# Side-chain replacements in a minibinder for a TPR domain protein

How does a small protein grip a helical surface that mixes oily and charged side chains? Nonpolar groups favor close packing away from water, while polar groups need partners to repay the cost of burial. Here an 83-residue minibinder faces that problem on a TPR domain-containing protein from Enterobacteriaceae. All structures and binding outcomes are computed, and none has been measured.

Target sequence: VFLCVGSYLLSPKWQAVRAEYQRQRDPLHQFASQQTPEAQLQALQDKIRANPQNSEQWALLGEYYLWQNDYSNSLLAYRQALQLRGENAELYAALATVLYYQASQHMTAQTRAMIDKALALDSNEITALMLLASDAFMQANYAQAIELRQKVM

Starting binder: SFFSLLPGLSRKEQSVVLSARFFINPPPGSSPEYADFVIFFVEAKVKRILRASDDDDDDDDDALRLRSALSRVKKLIREAARR

A model of the two together, with the target as the first chain:
Amino acid sequence: VFLCVGSYLLSPKWQAVRAEYQRQRDPLHQFASQQTPEAQLQALQDKIRANPQNSEQWALLGEYYLWQNDYSNSLLAYRQALQLRGENAELYAALATVLYYQASQHMTAQTRAMIDKALALDSNEITALMLLASDAFMQANYAQAIELRQKVM
Amino acid sequence: SFFSLLPGLSRKEQSVVLSARFFINPPPGSSPEYADFVIFFVEAKVKRILRASDDDDDDDDDALRLRSALSRVKKLIREAARR
């Protein structure tokens, strides 16, 4: 219930709301349960509109869409984060993860290309190694899965 | 909400959460052996983040939150594998 109050604290008018809350200590319990996931998305979008060069906010939007299984919008948001930050192993690994989910958790050439880019930038990027090892395990290529596991030990 | 897991985390910590979410829904036909294999990688990622944070000033609360998230993710991965 009070978890929805956090998005309210982002409002420029929060000081006025806080003063009213202190006078009416029970009223916020009545409103907090009505916050929806759409309001959380709107708040994130508003923060991006206020500062569109913040790569981390675009990455958060990408993760929001991934959680909603909206892979197309997730890719768009993560690609924007990448363009703002430049070559980045963690963002390439995030793109690979979304592509893997979009393909019903199968390794595609598109997914592999993103993994390769991540590993070219950081040969120890664990998310990229996890994707390779998971695919190797599912294909019963246990020698490769063990080799990849040993690389992160 | 899932956003409560993200605020205040560094890029690397966010990457761990993203990776863990991927393995909460393992591929069809996965097994307990696959789940244990995946958990090793998630633990390795968390361990590297925590080791790197020894160089940072202030993250005892971050470390506790990350370990709590890891524990929840491991439980969900094992539960999904039993299906």

Initially, the binder's first two helices meet the target around Glu63, Trp67 and Tyr101. Its third helix lies along the target from Ile126 to Met153. Each candidate is built from, and compared with, the best design so far.

## F37W and K45L

If the binder undergoes F37W and K45L, the complex is predicted to form less readily. Binder Phe37 had rested against target Ala133, Phe137, Ala145 and Arg149, while Lys45 paired with Glu125 and hydrogen-bonded to Thr127. Tryptophan may be too bulky, and leucine cannot make those polar bonds, but no reliable bound model emerges to test either idea.

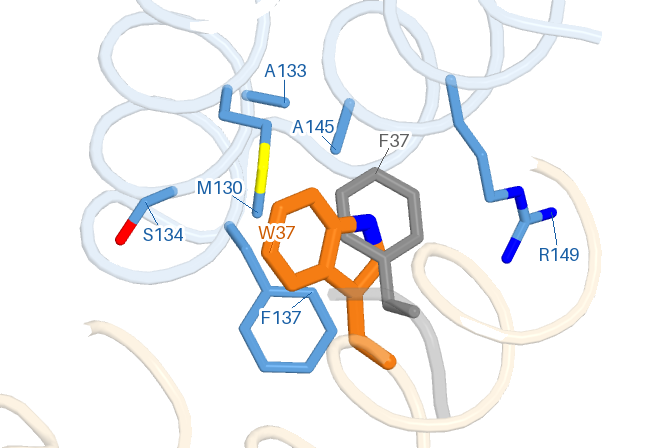
F37W near target Ala133, Phe137 and Arg149, with the old side chain gray, the new one orange and target residues blue. Each close-up shows one of several predicted models, with close polar atoms joined by dashes; the description keeps to bonds found in a majority of the models.

## Y34N and F41Y

Y34N with F41Y greatly weakens predicted binding. Binder Tyr34 had covered target Phe137 and Met138, and Phe41 sat among Met130, Ala133, Leu148, Arg149 and Val152. The candidate cannot be placed with confidence. Losing one ring and adding a hydroxyl in oily surroundings could each be costly.

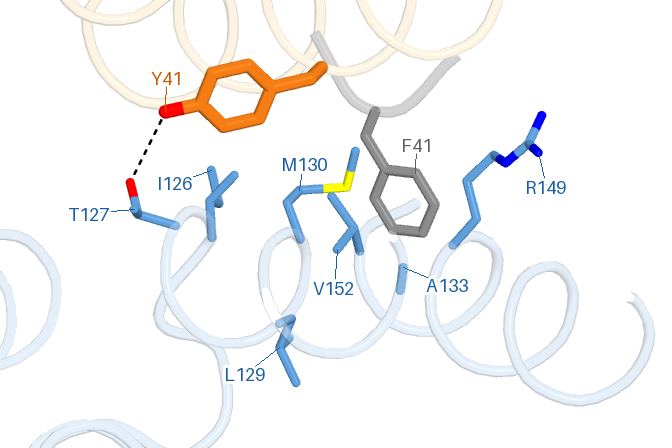
F41Y near target Met130, Ala133 and Val152.

## Y34V

When Y34V enters alone, expected affinity falls. Valine is nonpolar, but it probably cannot span target Ser134, Phe137 and Met138 as tyrosine does, and it has no hydroxyl to bond with Ser134. The bound arrangement is uncertain, yet this lone replacement shows that binder Tyr34 matters to the prediction.

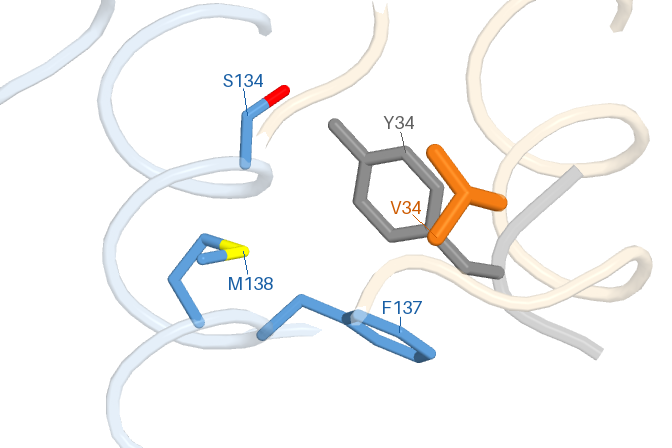
Y34V near target Ser134, Phe137 and Met138.

## F22L and F37R

With F22L and F37R, the modelled binder plausibly binds far worse. Binder Phe22 had touched target Tyr100, Tyr101 and Leu131. Leucine keeps its oily character, whereas arginine at 37 would bring positive charge to a largely nonpolar patch beside target Arg149. That is a likely liability, though no dependable model confirms it.

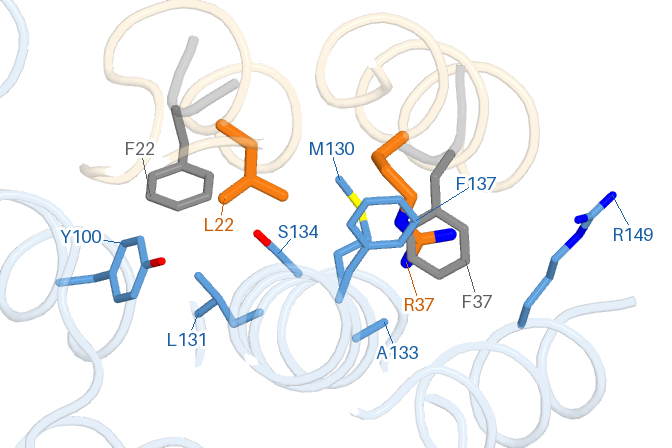
F37R and F22L, laid onto the earlier pose, near target Tyr100, Leu131, Phe137 and Arg149.

## R21E, F22N and F41E

If the binder takes R21E, F22N and F41E, the complex is predicted to form far less readily. Binder Arg21 had leaned on target Leu66 and Trp67. Its charge is now reversed, and polar groups replace two interface rings. No trustworthy placement results, but burying carboxylates is generally expensive.

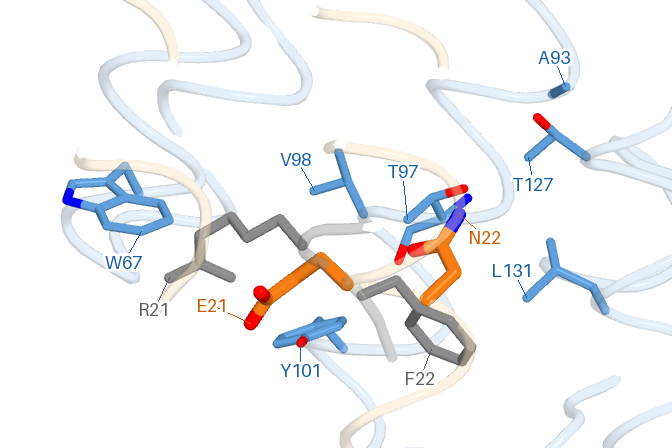
F22N and R21E, laid onto the earlier pose, near target Trp67, Tyr101 and Leu131.

## L6V, S15N and P26V

L6V, S15N and P26V leave predicted binding about as it is. The binder shifts: Val6 loses leucine's contact with target Glu63, Asn15 grazes that glutamate, and Val26 gives up a faint touch on Gln105. These contacts seem to contribute little here, and the starting design stays.

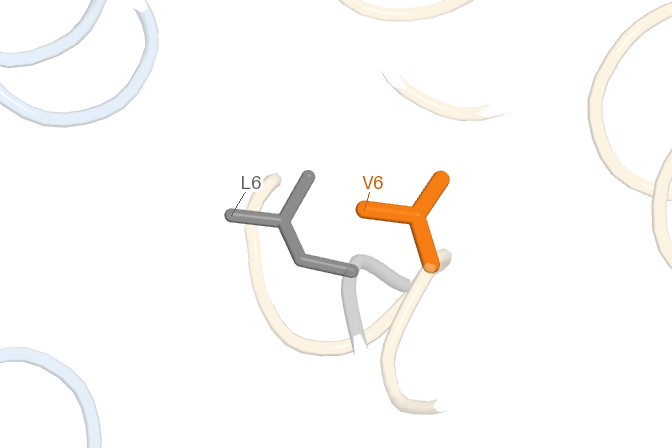
L6V, with the old binder laid onto the new pose and no target residue close enough to draw.

## F23M, Y34T and F37D

When you introduce F23M, Y34T and F37D, expected affinity drops sharply. Binder Phe23 had contacted target Met130, and the other two rings flanked Phe137. Short, polar threonine and aspartate would probably leave that patch uncovered, though the binder's position is unresolved.

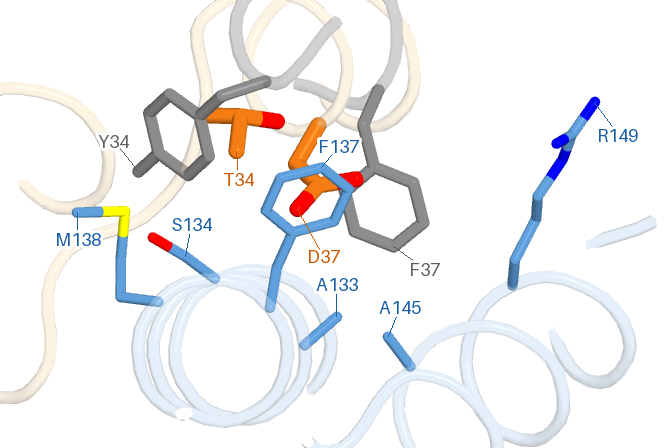
F37D and Y34T, laid onto the earlier pose, near target Ser134, Phe137 and Arg149.

## V17L, F41N and R48A

With V17L, F41N and R48A, the modelled binder plausibly binds much worse. Binder Val17 had only brushed target Glu63, so likelier causes are losing the Phe41 ring and Arg48, which bonded to the backbone of target Asn124. No convincing complex is available to separate them.

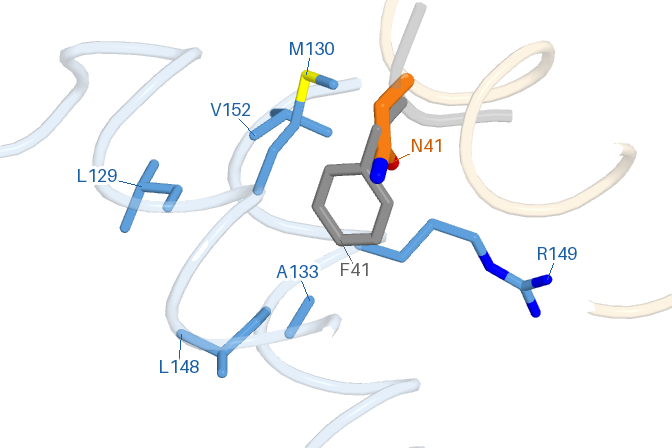
F41N near target Met130, Leu148 and Val152.

## A44K

If the binder undergoes A44K, the complex is predicted to form more readily. Like alanine, binder Lys44 touches target Val152. Its long hydrocarbon stem may suit that surface while its charge reaches water. Elsewhere, binder Leu6, Val17 and Ser30 gain packing against target Tyr64, Glu63 and Met138, respectively, while Phe41 leaves Leu148. The mechanism is unclear, but this candidate becomes the best design so far.

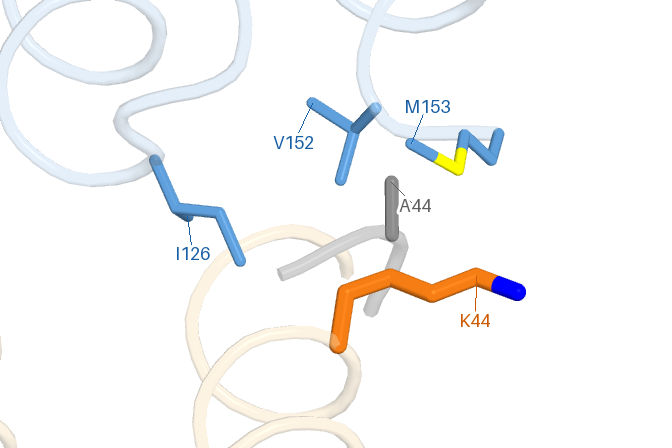
A44K near target Ile126, Val152 and Met153.

## F2M, S4E and V38T

F2M, S4E and V38T weaken predicted binding. The binder moves, with Met2 still against target Trp67 and Glu4 losing serine's slight contact with Gln40. Thr38 only skims target Met130, where valine had packed, so a hydroxyl may suit that spot less than a methyl.

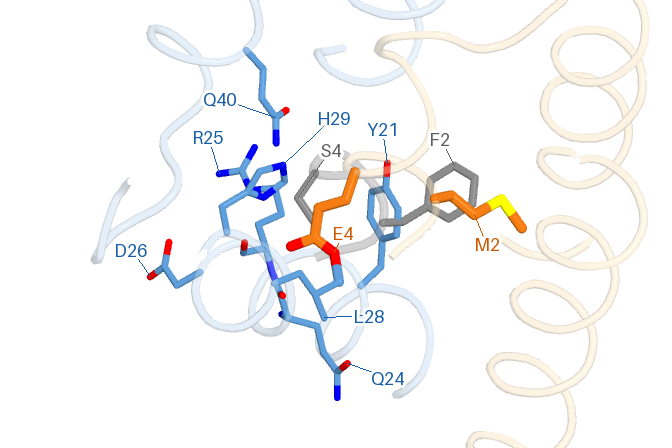
F2M and S4E near target Tyr21, Arg25 and Gln40.

## F41M, V42M and R72V

When you introduce F41M, V42M and R72V, expected affinity falls steeply. In a shifted complex, binder Met41 keeps target Ile126, Leu129, Met130 and Val152 but loses Ala133 and Arg149. Positions 42 and 72 hardly engage the target before or after. Ring shape may therefore matter at 41, beyond oiliness alone.

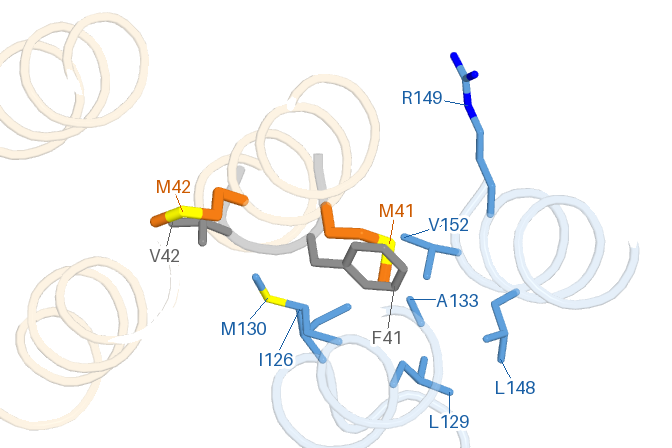
F41M and V42M near target Met130, Ala133 and Arg149.

## Q14R, R21K and L50I

With Q14R, R21K and L50I, the modelled binder plausibly binds better. Binder Arg14 trades glutamine's packing on target Leu60 for a salt bridge to Glu56, which binder Arg11 now also pairs with. Lys21 keeps hydrogen bonds to target Leu66, Asn69 and Tyr101, loses the one to Tyr71 and gains contact with Trp67. Position 50 stays off the interface. Charge pairing may explain the gain, and all three replacements carry forward.

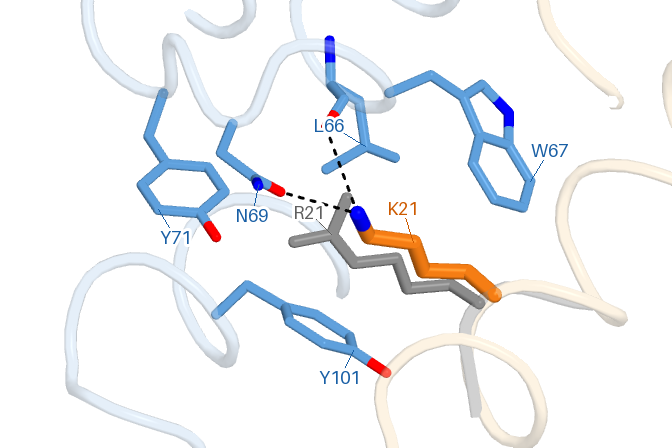
R21K near target Leu66, Trp67, Asn69 and Tyr101.

## F3A, S19F and S30N

If the binder takes F3A, S19F and S30N, the complex is predicted to form more readily. Binder Phe19 covers target Ile126, Thr127 and Met130, a patch serine scarcely reached. Meanwhile the binder shifts: Ala3 gives up the ring's contacts around target Tyr64, Asn30 leaves Met138, and Arg14 parts from Glu56. The added nonpolar packing may outweigh these losses. All three replacements are kept.

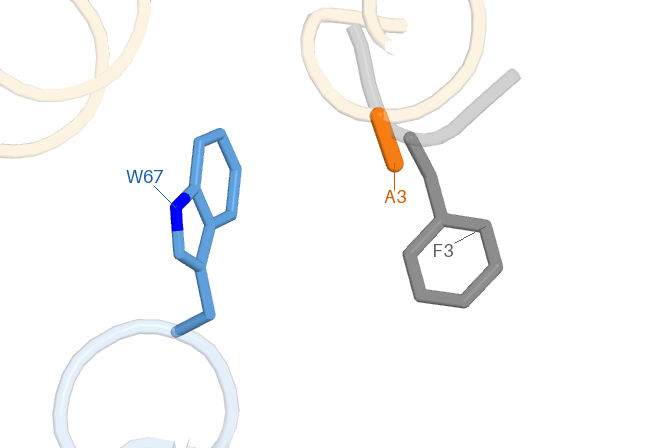
F3A near target Trp67, with the old binder laid onto the new pose.

## F22M and R83Q

F22M with R83Q strengthens predicted binding. Binder Met22 keeps phenylalanine's packing against target Leu66 and Tyr101 and its backbone bond to Tyr101, while position 83 makes no lasting contact. Binder Lys21 gains a hydrogen bond to the backbone of target Trp67, and Tyr34 regains its bond to Ser134. Methionine's flexibility may let these neighbors settle, though neither replacement is tested alone. Both carry forward.

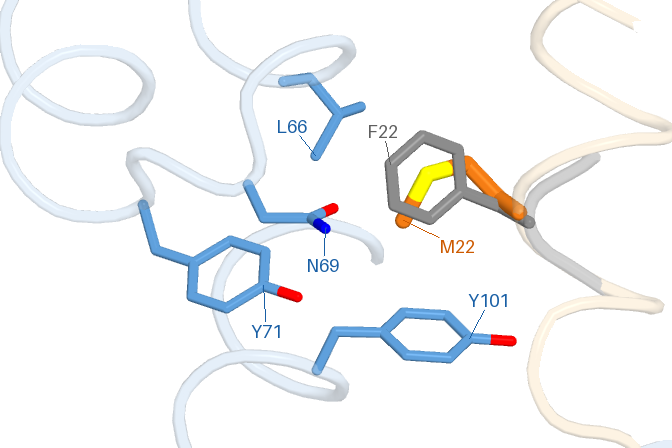
F22M near target Leu66, Asn69, Tyr71 and Tyr101.

## F19Q, F40L and K45M

When you introduce F19Q, F40L and K45M, expected affinity falls a long way. Binder Gln19 hydrogen-bonds to target Thr127 but uncovers Ile126 and Met130. Leu40 keeps target Arg149 but loses Val152 and Met153, while Met45 touches Ile126 as lysine did. The new hydrogen bond apparently cannot repay the lost packing.

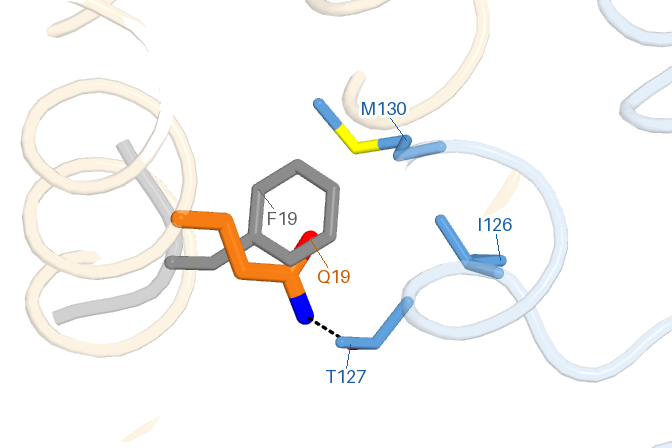
F19Q near target Ile126, Thr127 and Met130.

## K45Y and D54A

With K45Y and D54A, the modelled binder plausibly binds about the same. Binder Tyr45 lies against target Ile126 as lysine did, and position 54 remains away from the target. Position 45 seems not to need a charge in this design. Neither replacement is kept.

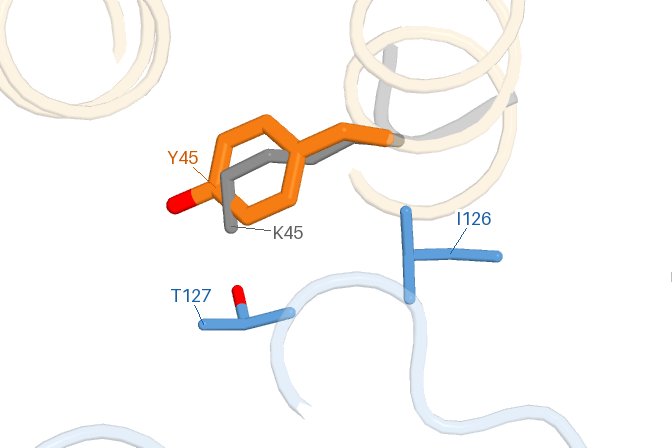
K45Y near target Ile126 and Thr127.

## The resulting binder

The best design overall carries F3A, Q14R, S19F, R21K, F22M, S30N, A44K, L50I and R83Q. Its interface is confidently modelled, and it is predicted to bind far better than the start.

Final binder: SFASLLPGLSRKERSVVLFAKMFINPPPGNSPEYADFVIFFVEKKVKRIIRASDDDDDDDDDALRLRSALSRVKKLIREAARQ

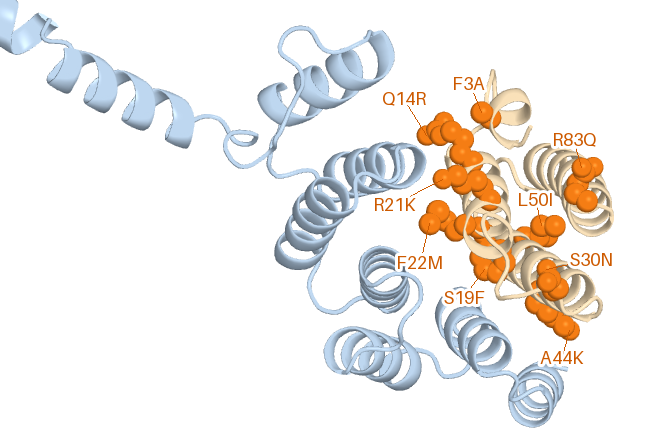
The final complex, with the target pale blue, the binder pale orange and side chains that differ from the start as orange spheres.

## What this target wants

The predictions favor aromatic cover of the target from Ile126 to Met153. Binder Tyr34 and Phe37 flank target Phe137, Phe40 and Phe41 meet Arg149 and Val152, and Phe19 and Phe23 cover Met130. Only for Tyr34 does a lone replacement support the case, although every candidate altering Phe37 or Phe41 fares worse.

Around these rings, the predictions favor lysine at binder position 44, beside target Val152. They also favor a design with flexible, nonpolar Met22 against target Leu66 and Tyr101, hydrogen-bonding Lys21 near Trp67 and Asn69, and positive Arg11 facing Glu56 and Glu63. They argue against shrinking the central rings, putting polar or charged groups in their place, or trading broad packing for a hydrogen bond.